# Side-chain recognition of an OsmC family protein by a minibinder

The target was an OsmC family protein from Alistipes.

Target sequence: MTEKVTLEIAPDGGYRILDGRTCDRMTPRELLLLAAARCAAETALMIMHKEQLTPRHFEITSSGSLTDEAAPIEPSFGSFHLVYRIECASEEEQAKAGRAVRLTQEKYCGMVRMLARIAPVTHETAVVTTQPAGA

Starting binder sequence: QRYGLTINILNEEGRLVVHVPIELDEDGEVVSESVDAKGANEERYEDVIASQIRLARRRIREEARQ

Predicted complex (target, then binder):
Amino acid sequence: MTEKVTLEIAPDGGYRILDGRTCDRMTPRELLLLAAARCAAETALMIMHKEQLTPRHFEITSSGSLTDEAAPIEPSFGSFHLVYRIECASEEEQAKAGRAVRLTQEKYCGMVRMLARIAPVTHETAVVTTQPAGA
Amino acid sequence: QRYGLTINILNEEGRLVVHVPIELDEDGEVVSESVDAKGANEERYEDVIASQIRLARRRIREEARQ
Repeated sequence: MTEKVTLEIAPDGGYRILDGRTCDRMTPRELLLLAAARCAAETALMIMHKEQLTPRHFEITSSGSLTDEAAPIEPSFGSFHLVYRIECASEEEQAKAGRAVRLTQEKYCGMVRMLARIAPVTHETAVVTTQPAGA
Repeated sequence: QRYGLTINILNEEGRLVVHVPIELDEDGEVVSESVDAKGANEERYEDVIASQIRLARRRIREEARQ
């Protein structure tokens, strides 16, 4: 069983929860995923901006796999996974985006480091370039 | 009119594990797609690829309305 939260990240670091829910309609576990996603995205965006990269689109999905518990025991997360979806203007920018994500995950994001003390944290990056064909 | 969409999926070391060049038509529908999974399990990435195609389709359709 997996729970997830997806954010769309604005260039200024603001975010929108993609399914339209407000925070008061989310469970505490989902709020934890939201916090992880937000922290990771803000860190990655900061690094991308220092590299002169402004993504054309940026989404992040934070997910957690639930432990197998019988009621009334509330399940917890046994692992975490983050997927970064970053649209770039060029292949050169794709490399910068990938580097920003690696630095976020490995070094700079405090929430990722904190979650890693609880359970395994993994990630992957989808870097996308879109352009008119045959121009 | 056709559009190109290139999706590159990177692992934790930043290494390319899936490369997906896609061609979309003027309605945002897939004309061609090839998946080059460089030793990776491509089923693992199907949702990510589908999500990016939907995003590209939405943009093409929005531009067509303007």

All structures and binding changes were computed, not measured in a laboratory.

## 1. T6L, L10T and E12Y

In simulations, the binder variant T6L/L10T/E12Y bound far less favorably than the starting design, which remained the parent sequence. Originally, Thr6 and Leu10 paired through their backbones with target Thr129 and Thr125, and Glu12 lay against target Thr122 and His123. The variant could not be placed reliably, so no single contact explained the loss.

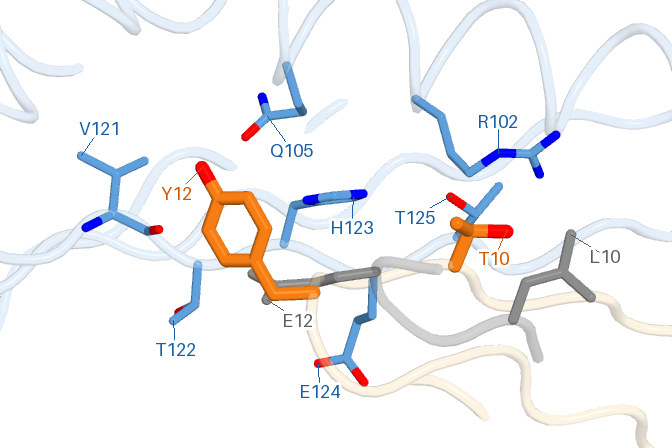
L10T and E12Y overlaid on the earlier pose, with old side chains gray, new ones orange, and target residues, including Thr122, His123 and Thr125, blue. Dashes in these pictures mark polar contacts in a single prediction; some don't hold up in repeat predictions, and the text doesn't count them.

## 2. Y3G, T6I and E13D

With Y3G, T6I and E13D in place, predicted binding was worse. Ile6 kept the backbone bond to target Thr129, and binder positions 3 and 13 still only grazed the target. The contacts offered no clear cause, although a flexible glycine may have loosened the binder's first strand.

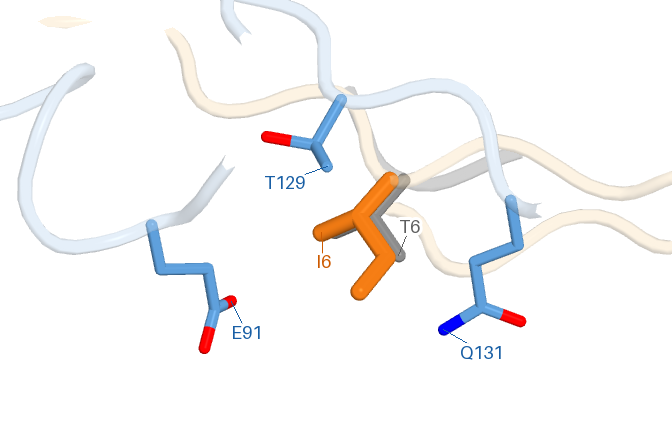
T6I beside target Glu91, Thr129 and Gln131.

## 3. N11S, E13T and Y45M

Together, N11S, E13T and Y45M were expected to weaken binding. Tyr45, on the binder's helix, had rested against target Glu124, which methionine only brushed, while the two loop positions stayed peripheral. The binder's first strand also slipped two residues along the target strand, a shift attributable to no single mutation.

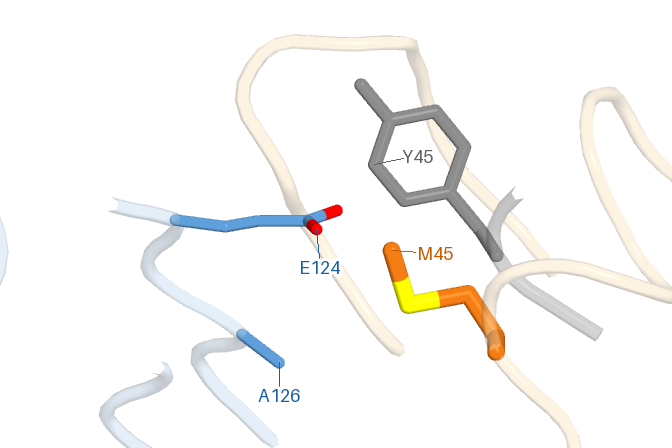
Y45M with target Glu124 and Ala126.

## 4. G4R

The G4R variant bound more favorably in the modelled complex and became the parent sequence. Glycine and arginine made the same backbone hydrogen bond to target Gln131. With no new contact to explain the gain, one inference was that replacing glycine steadied the first strand in its extended shape.

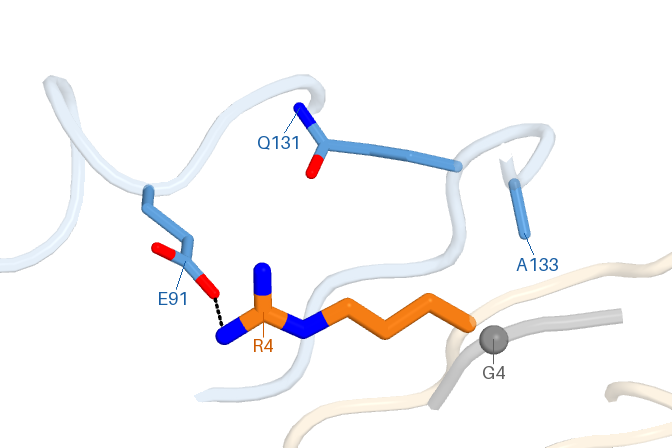
G4R near target Glu91, Gln131 and Ala133.

## 5. L5F and N8D

Carrying L5F and N8D, the binder was predicted to bind about as well as before, and neither mutation was kept. The larger Phe5 made fuller contact with target Val128 and Thr130, and Asp8 preserved asparagine's hydrogen bond to target Gln94. Loss of the backbone bond between binder Arg2 and target Ala133 may have offset the extra packing.

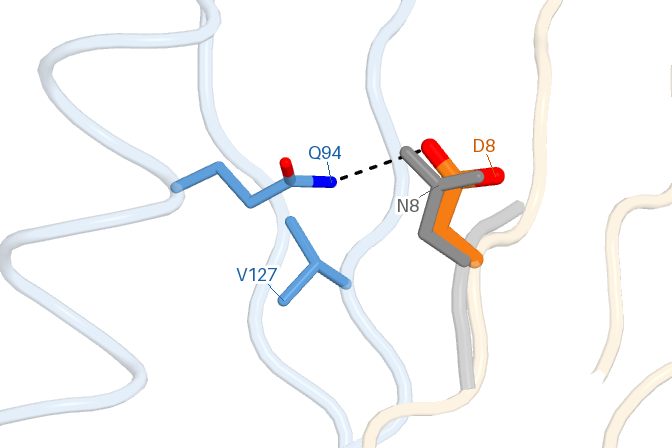
N8D with target Gln94 and Val127.

## 6. R2E, R4Q and E12V

The mutations R2E, R4Q and E12V were expected to weaken binding greatly. Binder positions 2 and 4 kept their backbone bonds but lost their positive charges. In the loop, Val12 still touched target His123 but lacked glutamate's hydrogen bond to that residue's backbone and its contact with Thr122, possibly accounting for part of the loss.

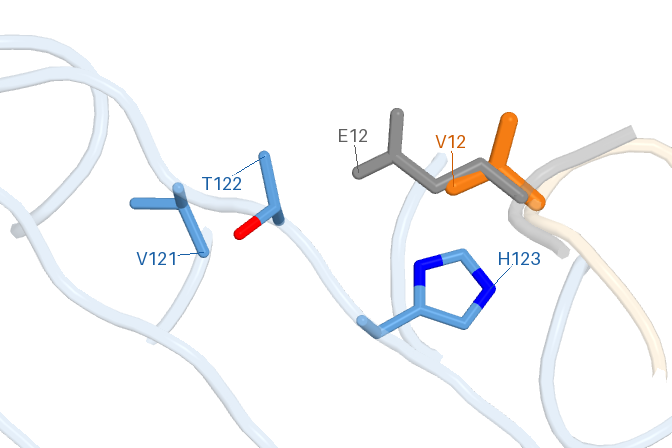
E12V beside target Val121, Thr122 and His123.

## 7. Y3I, N8L and L10T

In simulations, the Y3I/N8L/L10T variant bound much less favorably than the parent sequence. Nonpolar Leu8 could not supply the side-chain hydrogen bond to target Gln94, and the shorter Thr10 lost leucine's packing against target Thr125 and Val127. Binder position 3 stayed marginal. Backbone pairing survived, suggesting that side-chain fit also mattered.

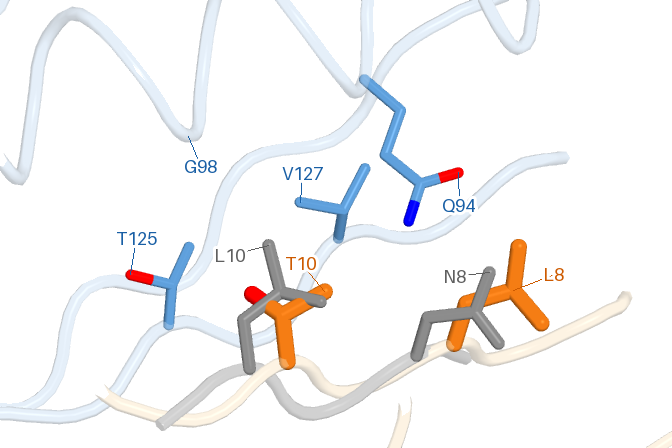
L10T and N8L with target Gln94, Gly98, Thr125 and Val127.

## 8. L10T

With L10T alone, predicted binding was worse. Threonine kept the backbone bond to target Thr125 but no longer covered Thr125 and Val127, and binder Glu12 lost its hydrogen bond to the backbone of target His123. Leucine's longer nonpolar side chain probably helped seat both the strand's end and the following loop.

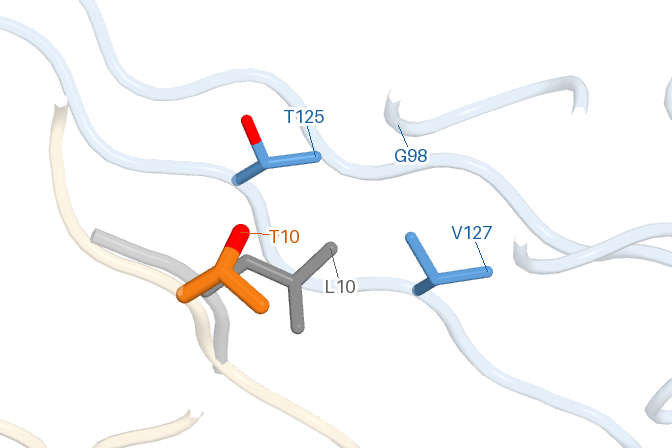
L10T beside target Gly98, Thr125 and Val127.

## 9. T6Q, L10K and G14Y

The combination of T6Q, L10K and G14Y was expected to weaken binding. The strand slid by two residues, pairing Gln6 with target Gln131 and Lys10 with target Val127. In the loop, Tyr14 gained contact with target Glu124, but this apparently did not repay the loss of Leu10's packing and of the bond from binder Asn8 to target Gln94.

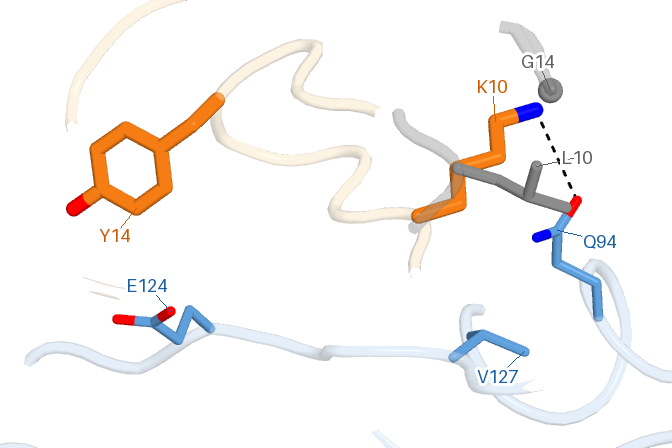
L10K and G14Y near target Gln94, Glu124 and Val127, with the old binder overlaid on the new pose.

## 10. L10N

The L10N variant bound far less favorably in the modelled complex. Like threonine, asparagine gave up the packing against target Thr125 and Val127, and binder Glu12 again lost its hydrogen bond. The contacts did not explain the larger penalty, which may have reflected asparagine's greater polarity and weaker preference for strands.

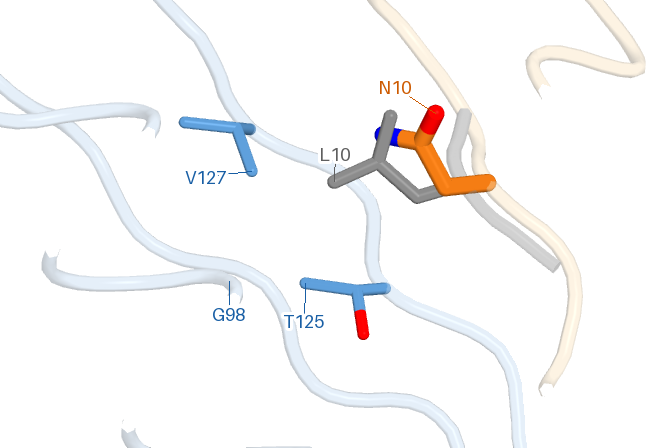
L10N with target Gly98, Thr125 and Val127.

## 11. E12K and R59K

With E12K and R59K in place, the binder was predicted to bind less well. Lys12 lost glutamate's hold on target Thr122 and His123. On the helix, Lys59 kept the salt bridge to target Glu87 but not the hydrogen bond to the backbone of target Arg56. Either mutation could have contributed.

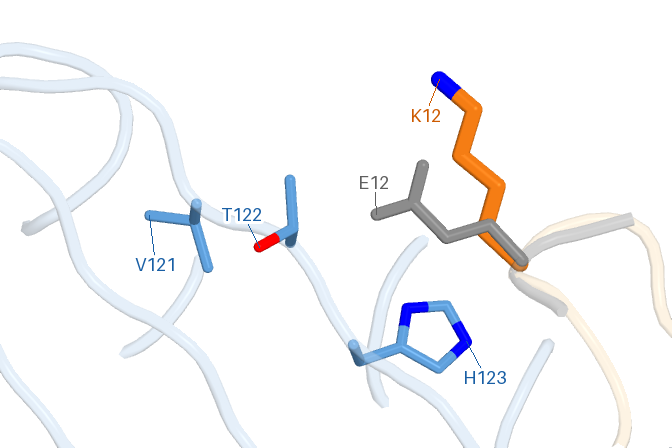
E12K near target Val121, Thr122 and His123.

## 12. Y3L and L10Q

Y3L and L10Q together were expected to weaken binding. Leu3 touched the target as lightly as tyrosine had, while Gln10 kept the backbone bond but lost the packing against target Thr125 and Val127. This again suggested that a polar side chain suited that patch poorly.

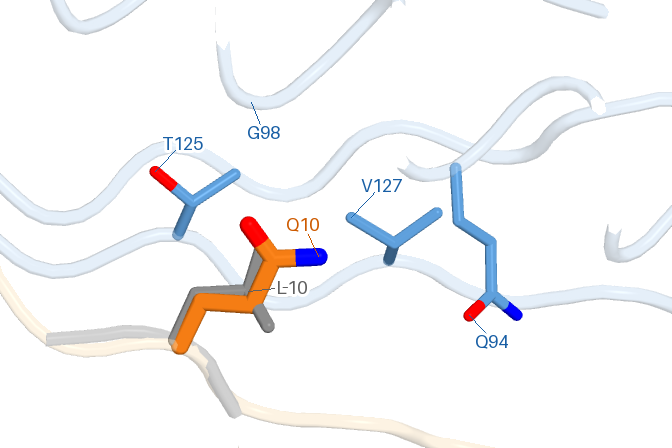
L10Q with target Gln94, Gly98, Thr125 and Val127.

## 13. R4L and E63A

In simulations, the R4L/E63A variant bound about as favorably as the parent sequence, which was retained. Leu4 preserved the backbone bond to target Gln131, and helix position 63 made no lasting contact in either form. The earlier benefit of G4R thus seemed to owe more to removing glycine than to adding charge.

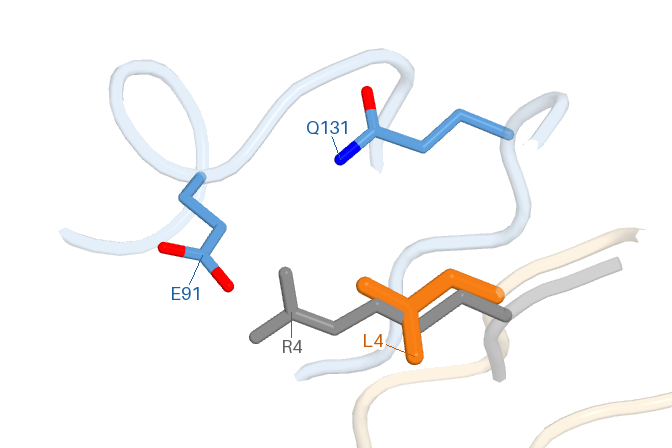
R4L beside target Glu91 and Gln131.

## 14. L10T and Q52F

With L10T and Q52F, predicted binding improved, and both mutations joined G4R in the parent sequence. On the helix, Gln52 had leaned on target Val128, whereas the phenylalanine ring spread across Arg85, Ala126, Val127 and Val128. Thr10 again lost leucine's packing. Because L10T alone had been unfavorable in the same background, the gain pointed to Phe52, probably through burial of more nonpolar surface.

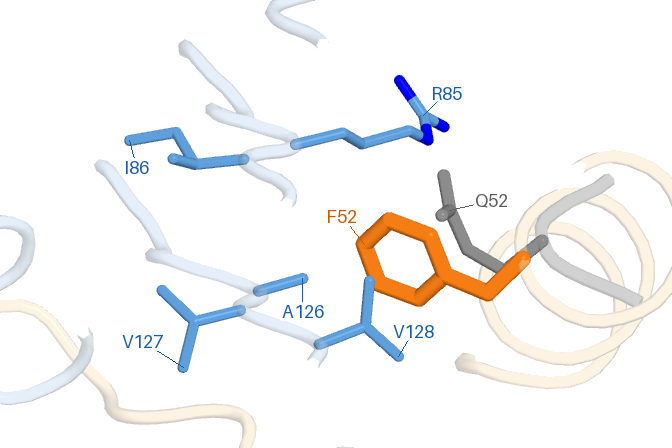
Q52F with target Arg85, Ile86, Ala126, Val127 and Val128.

## 15. P21E, S34N and R59E

P21E, S34N and R59E were together expected to improve binding, and all were carried forward. Positions 21 and 34, in the binder's second and third strands, made no persistent target contact. R59E removed a likely repulsion from target Arg56, but also turned a salt bridge with target Glu87 into a pair of like charges. Binder Val48 newly met target Arg85. These mixed changes left the source of the gain unresolved.

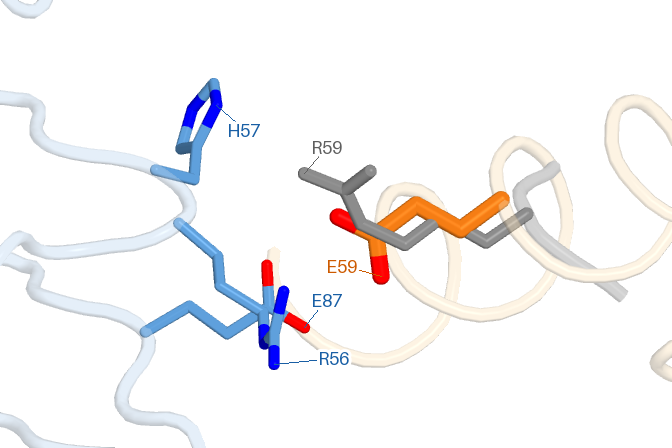
R59E near target Arg56, His57 and Glu87.

## 16. T10I and F52R

The T10I/F52R variant bound far less favorably in the modelled complex. Ile10, like threonine, made only the backbone bond. Arg52 gained a salt bridge to target Glu87 and a hydrogen bond to Thr130, but kept only Val128 among the ring's partners, and binder Leu5 lost its packing too. The new polar contacts appeared to be a poor exchange for nonpolar coverage.

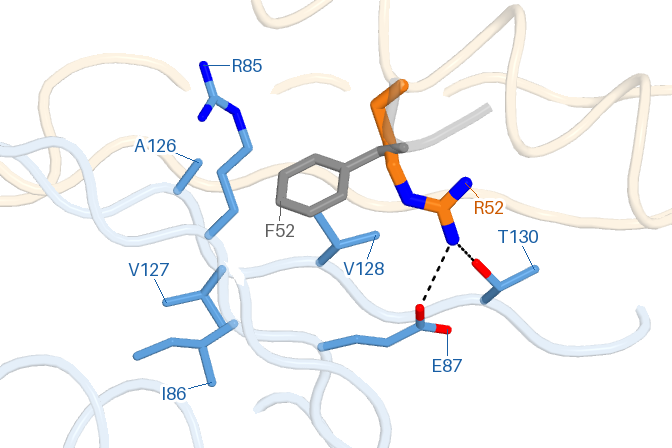
F52R with target Arg85, Glu87, Ala126, Val128 and Thr130.

## 17. Y3L, L5G and E59R

With Y3L, L5G and E59R in place, predicted binding was much worse. Gly5 lost leucine's packing against target Val128 and Thr130, and binder Glu12 loosened from target His123. Leu3 reached target Thr130 and Arg59 regained the salt bridge to target Glu87, without compensating. A cavity and a more flexible strand at position 5 were plausible causes, though not isolated.

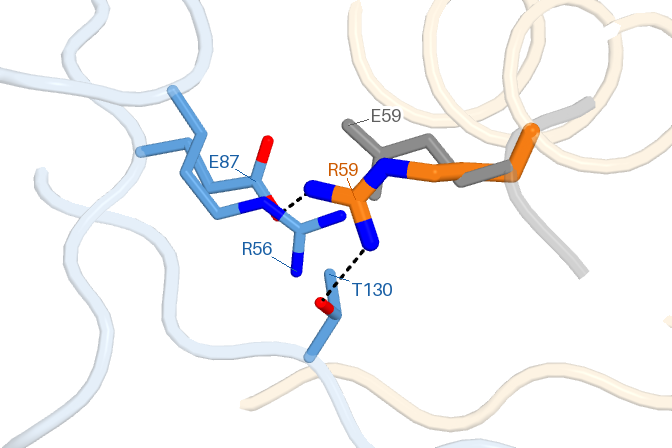
E59R beside target Arg56, Glu87 and Thr130.

## 18. I7L

I7L was expected to weaken binding. In the first strand, leucine touched target Ala126 as well as isoleucine's partner, Val128. However, binder Leu5, Val48 and Phe52 lost contact with target Thr130, Arg85 and Val127, respectively. Moving the side chain's branch point probably disturbed the surrounding fit.

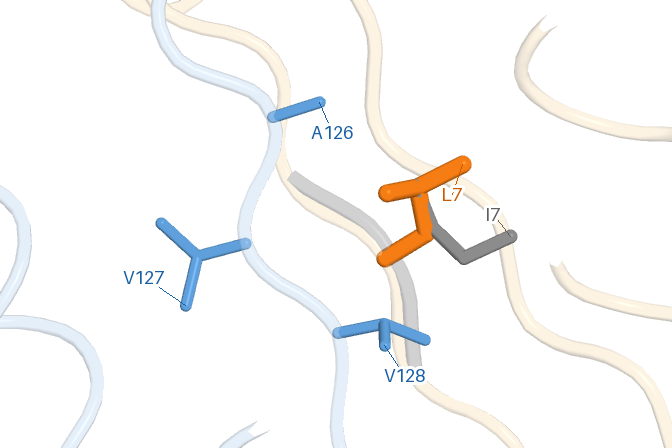
I7L with target Ala126, Val127 and Val128.

## What the target favored

The best design carried G4R, L10T, P21E, S34N, Q52F and R59E. It was predicted to bind far better than the starting design, with a confidently modelled interface.

Final binder sequence: QRYRLTINITNEEGRLVVHVEIELDEDGEVVSENVDAKGANEERYEDVIASFIRLARREIREEARQ

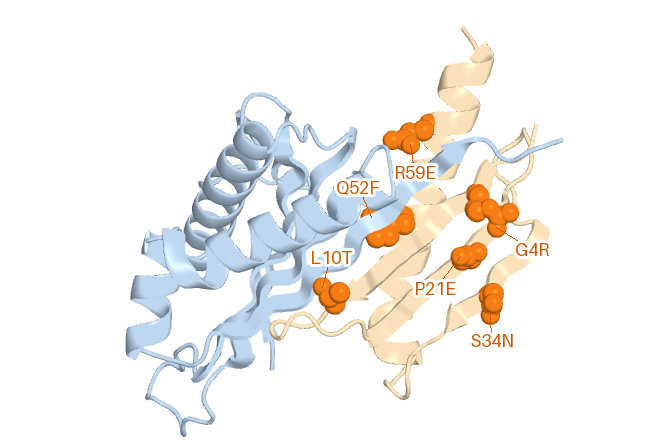
The final complex, with the target pale blue, the binder pale orange and side chains that differ from the start as orange spheres.

The predictions favored a binder strand paired with the target from Thr125 to Ala133, through the backbones of binder positions 2, 4, 6, 8 and 10. Nonpolar Leu5, Ile7 and Ile9 covered target Ala126, Val128 and Thr130, reinforced from the helix by an aromatic ring at position 52. Polar support came from binder Asn8 at target Gln94, binder Glu12 at target His123, and binder Arg44 and Tyr45 at target Glu124. Binder position 4 accepted arginine or leucine. Position 10 preferred leucine to the polar residues tried, although leucine was never tested alongside Phe52.

The predictions disfavored variants that put glycine in the pairing strand, shifted its register, replaced Glu12, exchanged Ile7 for leucine or traded Phe52 for arginine. Several of these lessons rested on combined mutations and were correspondingly less certain.